Designing a nanobody against a Bacteroidota N-acetyltransferase

The target is an N-acetyltransferase from Bacteroidota, possibly a single domain of it: MKEAFNDIPLRNNKADNRFEMTFENYVSFIEYDQAGDTVSLLHTEVDPALEGKGVGTALVEKVLTEIEKREGKLIPLCPFVVAYIKRHPEWERLIVA

The starting nanobody is: QVQLQESGGGSVQAGGSLKLSCAASGRTDDILFFGWFRQAPGQDREFVATIYDWGMAAYADSVKGRFTISRDNAKNTGYLQMNSLKPEDTAVYYCAALVDDDGDPRNGQLYWGQGTQVTVSS

Predicted starting complex, target first:
Amino acid sequence: MKEAFNDIPLRNNKADNRFEMTFENYVSFIEYDQAGDTVSLLHTEVDPALEGKGVGTALVEKVLTEIEKREGKLIPLCPFVVAYIKRHPEWERLIVA
Amino acid sequence: QVQLQESGGGSVQAGGSLKLSCAASGRTDDILFFGWFRQAPGQDREFVATIYDWGMAAYADSVKGRFTISRDNAKNTGYLQMNSLKPEDTAVYYCAALVDDDGDPRNGQLYWGQGTQVTVSS
């Protein structure tokens, strides 16, 4: 994750079931479904204006870190998160087995 | 561009077994995962199981130890073996597949089947 994102907070929008990050006035998010301690990550959206700036990677890293901090379990269902875990297999430790 | 066809649903008494199949056809370059979801009347669709192209499988707690997901990549087909079925497993079961059709998995597309009914009577 780039240093530019270190201090940007991750917001848990429970009303819309989205983890959100605001960067340069654009909101990017990962939609989720929560069942007990298991979080399914369903859809990732990064504003097109932020393409190529590493916002999507930072968002995924922050979300996975938050799930780990809460001792949650992960089901990756969206393509962005699936692709990220293929490149970063250390995060497989969170996946429900 | 990709069609998923579920089969193997039906009615069974509690304690019985069924095996669901999900055949993918069309442009199926790489199937990043097969997944099974289910929806009972008046309920939201719930996750059942996934199997990823790197071999890992994940299961909902309610089916662990009873259900086994698998895939046959040569046939572009996913399977769900359901054992020790209970009346609460009654639902329409949907197959899902995440397909990478351009070589960049970040651009994968999620496809859904039409659903197959599973009914478990006591």
């Amino acid at each position: 994750m780039k240093e530019a994102f270190n201090d940007i907070p991750l917001r848990n929008n429970k009303a819309d079931n989205r983890f959100e990050m605001t960067f340069e006035n654009y909101v990017s998010f990962i939609e989720y479904d929560q069942a007990g301690d298991t979080v399914s990550l369903l859809h990732t959206e990064v504003d097109p204006a932020l393409e190529g700036k590493g916002v999507g990677t930072a968002l995924v890293e922050k979300v996975l870190t938050e799930i780990e901090k809460r001792e949650g379990k992960l089901i990756p269902l969206c393509p962005f998160v699936v692709a990220y875990i293929k490149r970063h297999p250390e995060w497989e430790r969170l996946i429900v087995a | 561009q990709v069609q998923l066809q579920e089969s193997g649903g039906g009615s069974v008494q509690a304690g019985g077994s069924l095996k669901l199949s999900c055949a993918a056809s069309g442009r199926t370059d790489d199937i990043l995962f097969f997944g099974w979801f289910r929806q009972a009347p008046g309920q939201d669709r719930e996750f059942v199981a996934t199997i990823y192209d790197w071999g890992m499988a994940a299961y909902a707690d309610s089916v662990k130890g009873r259900f086994t997901i698998s895939r046959d990549n040569a046939k572009n087909t996913g399977y769900l073996q359901m054992n020790s079925l209970k009346p609460e497993d009654t639902a329409v079961y949907y197959c899902a597949a995440l397909v990478d059709d351009d070589g960049d998995p970040r651009n994968g597309q999620l496809y859904w089947g039409q659903g197959t009914q599973v009914t478990v009577s006591s």

All structures and binding effects here are computed predictions, not experimental findings.

1. Binder W54, in CDR2, rests against target V82, I85, K86 and E92 and hydrogen-bonds to E92. What does W54R do? Prediction: The change is computed to be favorable and enters the baseline. R54 gives up the broad packing but forms a salt bridge with target E92. Elsewhere, binder L32 meets target V82, and binder D61 pairs with target K73. The acidic E92 probably prefers a strongly polar partner to a bulky ring.

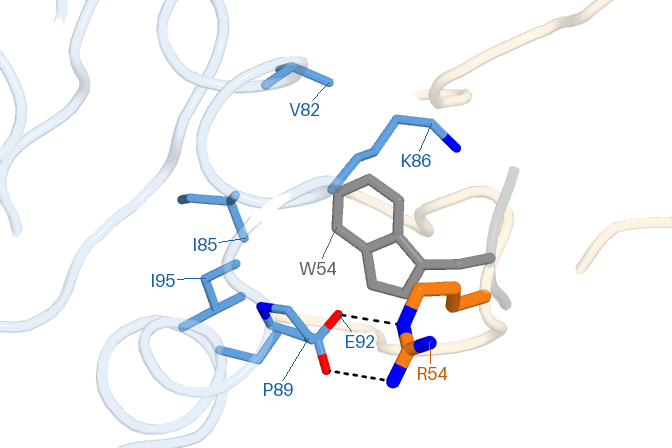
W54R near target V82, I85, K86 and E92, with the old side chain gray, the new one orange and target residues blue. Each close-up shows one of several predicted models, with close polar atoms joined by dashes; the text counts only contacts that most of the models share.

2. Binder D29 has no stable contact, R54 pairs with target E92, M56 touches target E92 and I95, and R106 lies on target F80 and A83, near R87. How does D29F+R54S+M56A+R106F fare? Prediction: Computed to be favorable, this set becomes the baseline. F106, in CDR3, covers target F80, A83 and R87, and S54 hydrogen-bonds to target E92, which A56 only grazes. F29 finds no partner, while binder D30 gains a salt bridge with target K86. Replacing repulsion between arginines with aromatic packing plausibly helps, though no change is isolated.

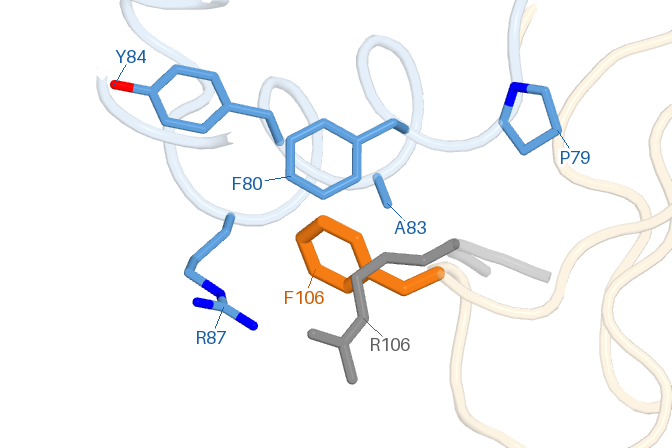
R106F beside target F80, A83 and R87.

3. In CDR1, D30 pairs with target K86 and L32 touches target V82 and K86. In CDR2, T50 grazes target I75 and L77, while Y52 contacts target P76 and I95 and hydrogen-bonds to the P76 backbone. What follows from D30W+L32Y+T50N+Y52N? Prediction: The result is computed to be strongly unfavorable. No reliable pose emerges, so contacts cannot tell us why.

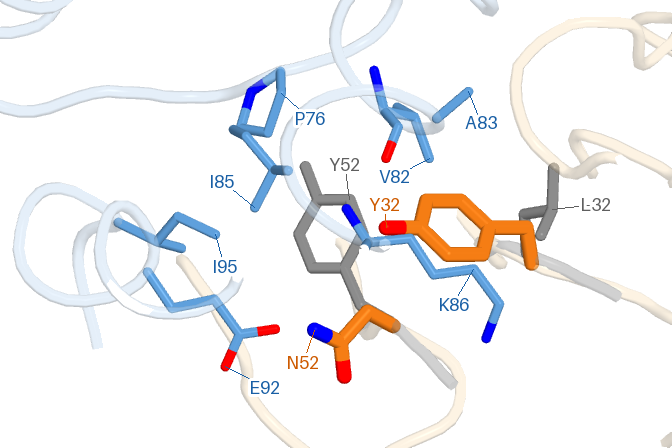
Y52N and L32Y laid onto the baseline pose, near target P76, V82, K86 and I95.

4. Binder A58 lies against target V96, their backbones hydrogen-bonded. D30 pairs with target K86, F106 covers target F80, A83 and R87, and G108 skims target P79. What about D30P+A58Y+F106P+G108P? Prediction: This is computed to be highly unfavorable, with no dependable pose. The new prolines may distort the loops, but that is conjecture.

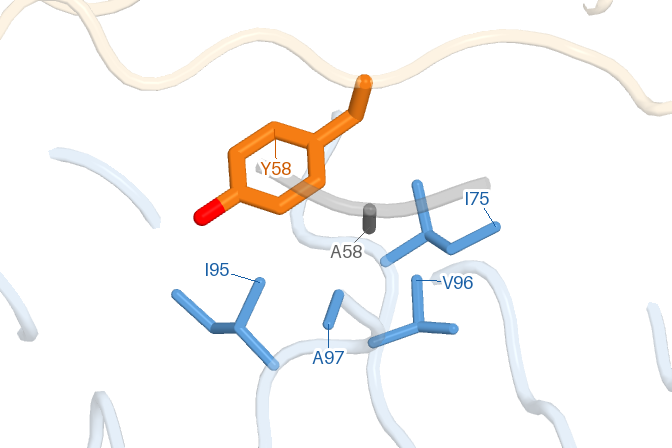
A58Y near target I75, I95, V96 and A97.

5. Binder F33 touches target L77 and V82, Y52 and S54 hydrogen-bond to target P76 and E92 respectively, and P105 meets target A83 and K86. Where does F33I+Y52W+S54R+P105W lead? Prediction: The combination is computed to be very unfavorable, and its placement is uncertain. R54 is accommodated in round 1, so suspicion leans toward the other changes.

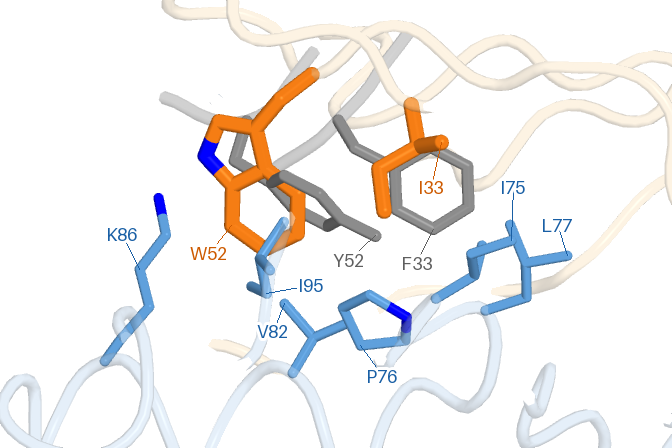
Y52W and F33I near target P76, L77 and V82.

6. Binder D30, P105 and F106 line the target helix from F80 to R87, and S54 hydrogen-bonds to target E92. What would you expect of D30W+S54G+P105D+F106I? Prediction: Together they are computed to be strongly unfavorable. Without a trustworthy pose, the cause stays open.

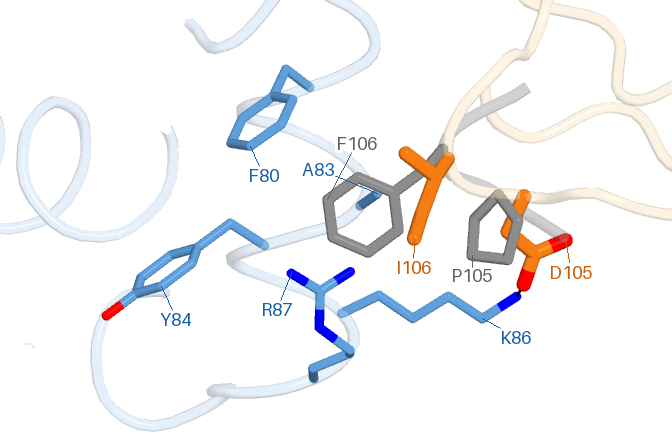
F106I and P105D beside target F80, A83, K86 and R87.

7. Binder D53, in CDR2, forms a salt bridge with target K86. What happens with D53L? Prediction: This single change is computed to be highly unfavorable. L53 hardly reaches the lysine and cannot balance its charge, so the lost salt bridge is the likely cause.

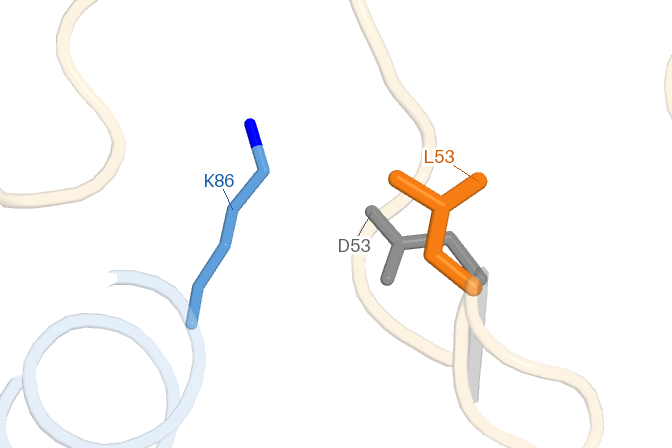
D53L beside target K86.

8. Binder F33 and L98 share target V82 and touch target L77 and P79 respectively. A58 adjoins target V96, and F106 covers target F80, A83 and R87. How does F33L+A58L+L98I+F106A compare? Prediction: It is computed to be very unfavorable and yields no credible pose. Every replacement is hydrophobic, which suggests that size and shape matter too.

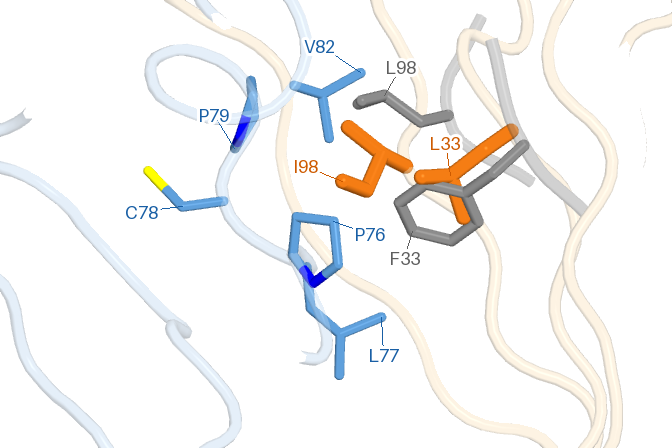
L98I and F33L near target L77, P79 and V82.

9. Binder D30 pairs with target K86, F33 touches target L77 and V82, Y52 holds target P76 and I95, and G108 skims target P79. What comes of D30S+F33I+Y52D+G108I? Prediction: The effect is computed to be strongly unfavorable, and the nanobody shifts. S30 and D52 lack stable contacts, I33 keeps only target L77, and I108 meets target P79. Binder F37, R45 and L98 pick up target S40, D33 and L77 respectively, but binder L32 loses its packing and D53 its salt bridge. The gains apparently cannot replace the hold on target V82 and K86.

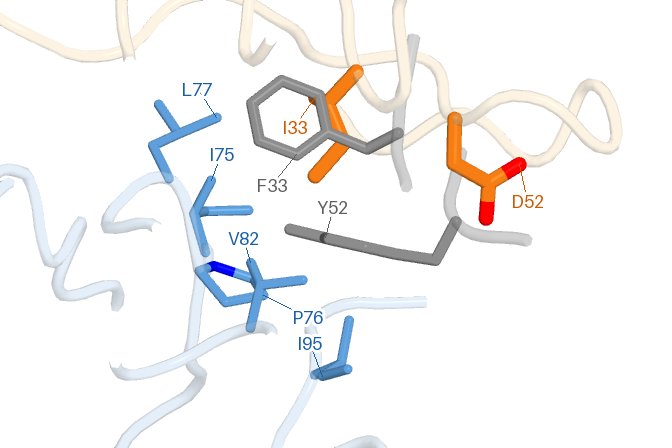
F33I and Y52D near target P76, L77, V82 and I95.

10. Binder S54 hydrogen-bonds to target E92. Which way does S54V go? Prediction: Valine is computed to be unfavorable. It rests against E92 without a hydrogen bond. Although binder F47 and T50 gain contact with target L77, and A58 with target I75, depriving the carboxylate of a polar partner probably costs more.

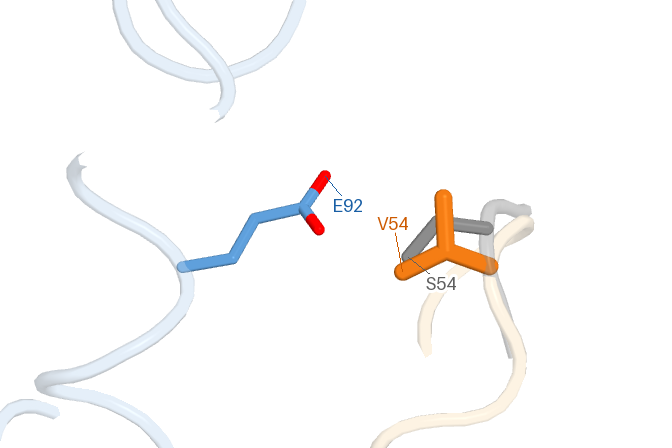
S54V beside target E92.

11. Binder A56 brushes target E92, A57 brushes target I95 through A97, and G108 skims target P79, while F106 covers target F80, A83 and R87. What does A56S+A57T+F106E+G108A bring? Prediction: The set is computed to be highly unfavorable. S56 gains a hydrogen bond to target E92 and E106 a salt bridge with target R87, while T57 and A108 stay marginal. Losing the ring's packing may outweigh both new polar links.

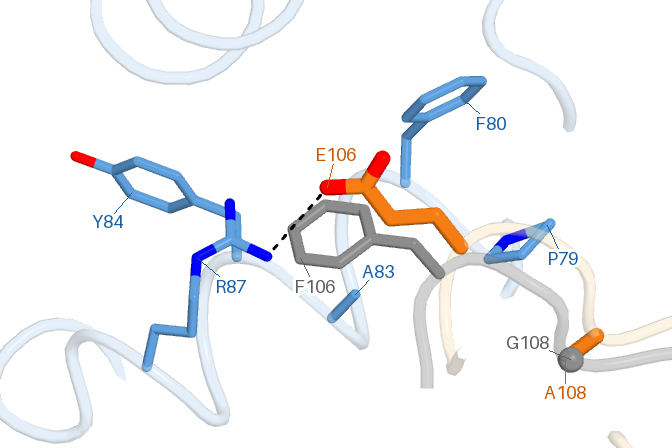
F106E and G108A near target P79, F80, A83 and R87.

12. Binder Y59, in CDR2, lightly touches target V96 and A97. What is the effect of Y59R? Prediction: It is computed to be roughly neutral and is not kept. R59 makes the same faint contacts, so this edge position probably contributes little.

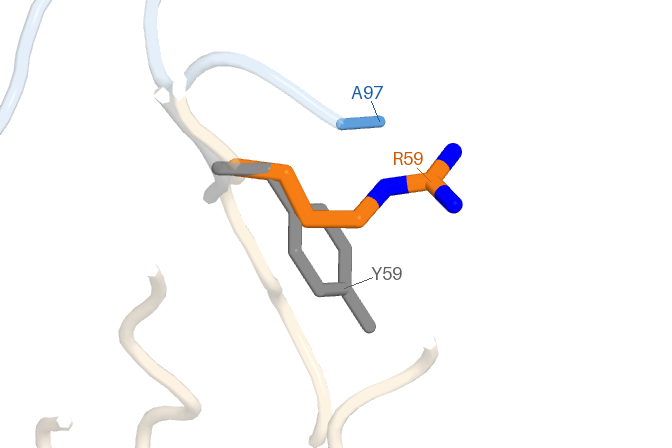
Y59R beside target A97.

13. Binder F33 touches target L77 and V82, A57 brushes target I95 through A97, G108 skims target P79, and L110 has no lasting contact. How does F33Y+A57I+G108A+L110I turn out? Prediction: These changes are computed to be favorable, and all join the baseline. Y33 keeps the ring's packing and adds a hydrogen bond to the target L77 backbone. I57 bonds backbone to backbone with target A97, and I110 settles against target P79, which A108 still only skims. Adding contacts while preserving existing ones is the likely benefit, though the credit cannot be divided.

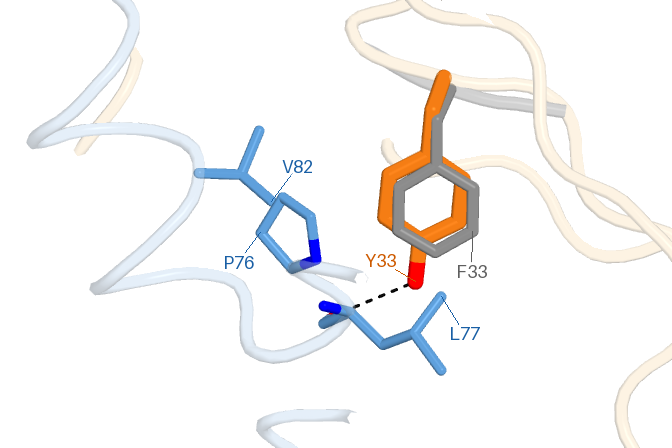
F33Y beside target P76, L77 and V82.

14. Binder L98, in CDR3, nestles against target P79 and V82. What happens with L98R? Prediction: Arginine is computed to be strongly unfavorable, leaving no reliable pose. A long, charged side chain presumably fits this nonpolar patch poorly.

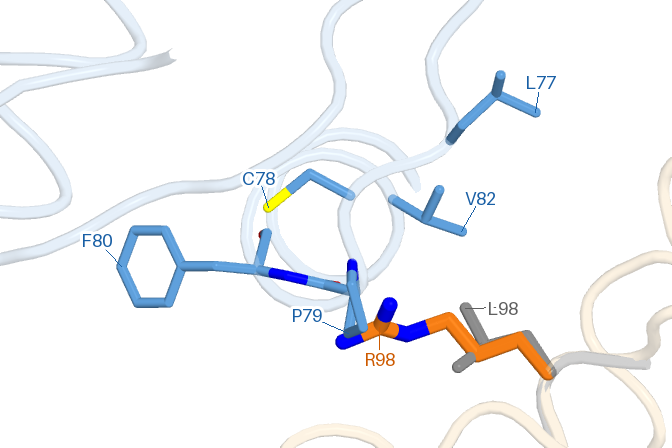
L98R laid onto the baseline pose, near target L77, P79 and V82.

15. Binder D53 pairs with target K86. What would D53R do? Prediction: The charge reversal is computed to be very unfavorable, and the pose is unresolved. Arginine probably repels the lysine, in addition to removing the salt bridge as leucine does in round 7.

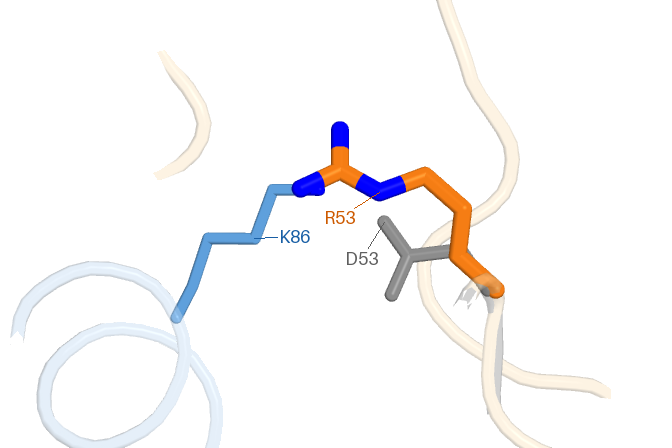
D53R laid onto the baseline pose, beside target K86.

16. Binder Y33 holds target L77 and V82, L98 touches target P79 and V82, F106 covers target F80, A83, Y84 and R87, and I110 meets target P79. What about Y33F+L98Y+F106R+I110V? Prediction: This variant is computed to be highly unfavorable and cannot be placed with confidence. Crowding at binder position 98, renewed repulsion from target R87 and the missing Y33 hydroxyl are all possible causes.

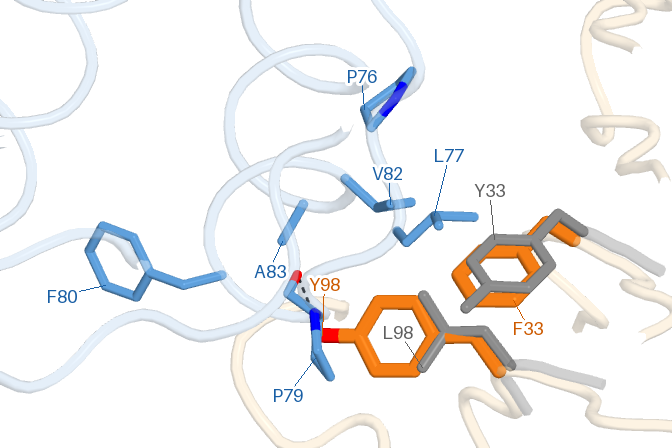
L98Y and Y33F near target L77, P79 and V82.

The best design carries the changes of rounds 1, 2 and 13, with serine superseding arginine at position 54. It is computed to be far more favorable than the start, and its interface is predicted with confidence.

The final sequence is: QVQLQESGGGSVQAGGSLKLSCAASGRTFDILYFGWFRQAPGQDREFVATIYDSGAIAYADSVKGRFTISRDNAKNTGYLQMNSLKPEDTAVYYCAALVDDDGDPFNAQIYWGQGTQVTVSS

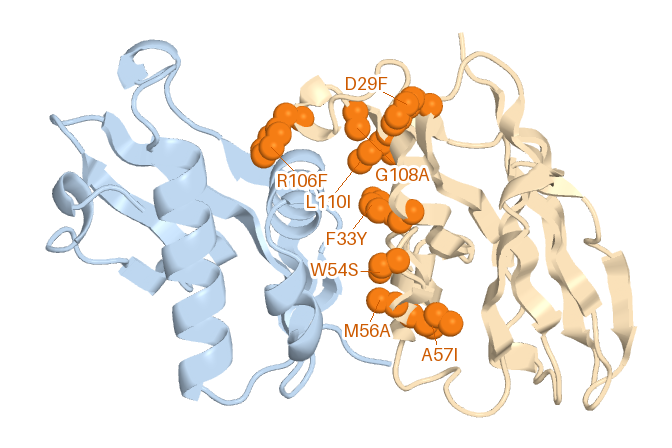
The final complex, with the target pale blue, the binder pale orange and side chains that differ from the start as orange spheres.

So what does this target want from a binder? The predictions favor a hydrophobic center with well-matched polar partners around it. Single changes give the clearest evidence: an acidic residue at binder position 53 for target K86, a nonpolar leucine at 98 for target P79 and V82, and a polar hydrogen-bond donor at 54 for target E92.

Combined changes and modelled contacts support, less directly, aromatic rings at binder positions 33, 52 and 106. Y33 and Y52 both pack and hydrogen-bond to the target backbone, at L77 and P76, while F106 lies along the target helix from F80 to R87. Around them, binder D30 offers target K86 another acid, framework F37 and F47 cover target L77, binder I110 meets target P79, and the backbone of binder I57 pairs with target A97.

The predictions disfavor removing or reversing the charge at binder position 53, putting arginine at 98, and trading the hydroxyl at 54 for a nonpolar group. Every combination that removes an aromatic side chain at 33, 52 or 106 is also computed to be strongly unfavorable, even when it gains a salt bridge.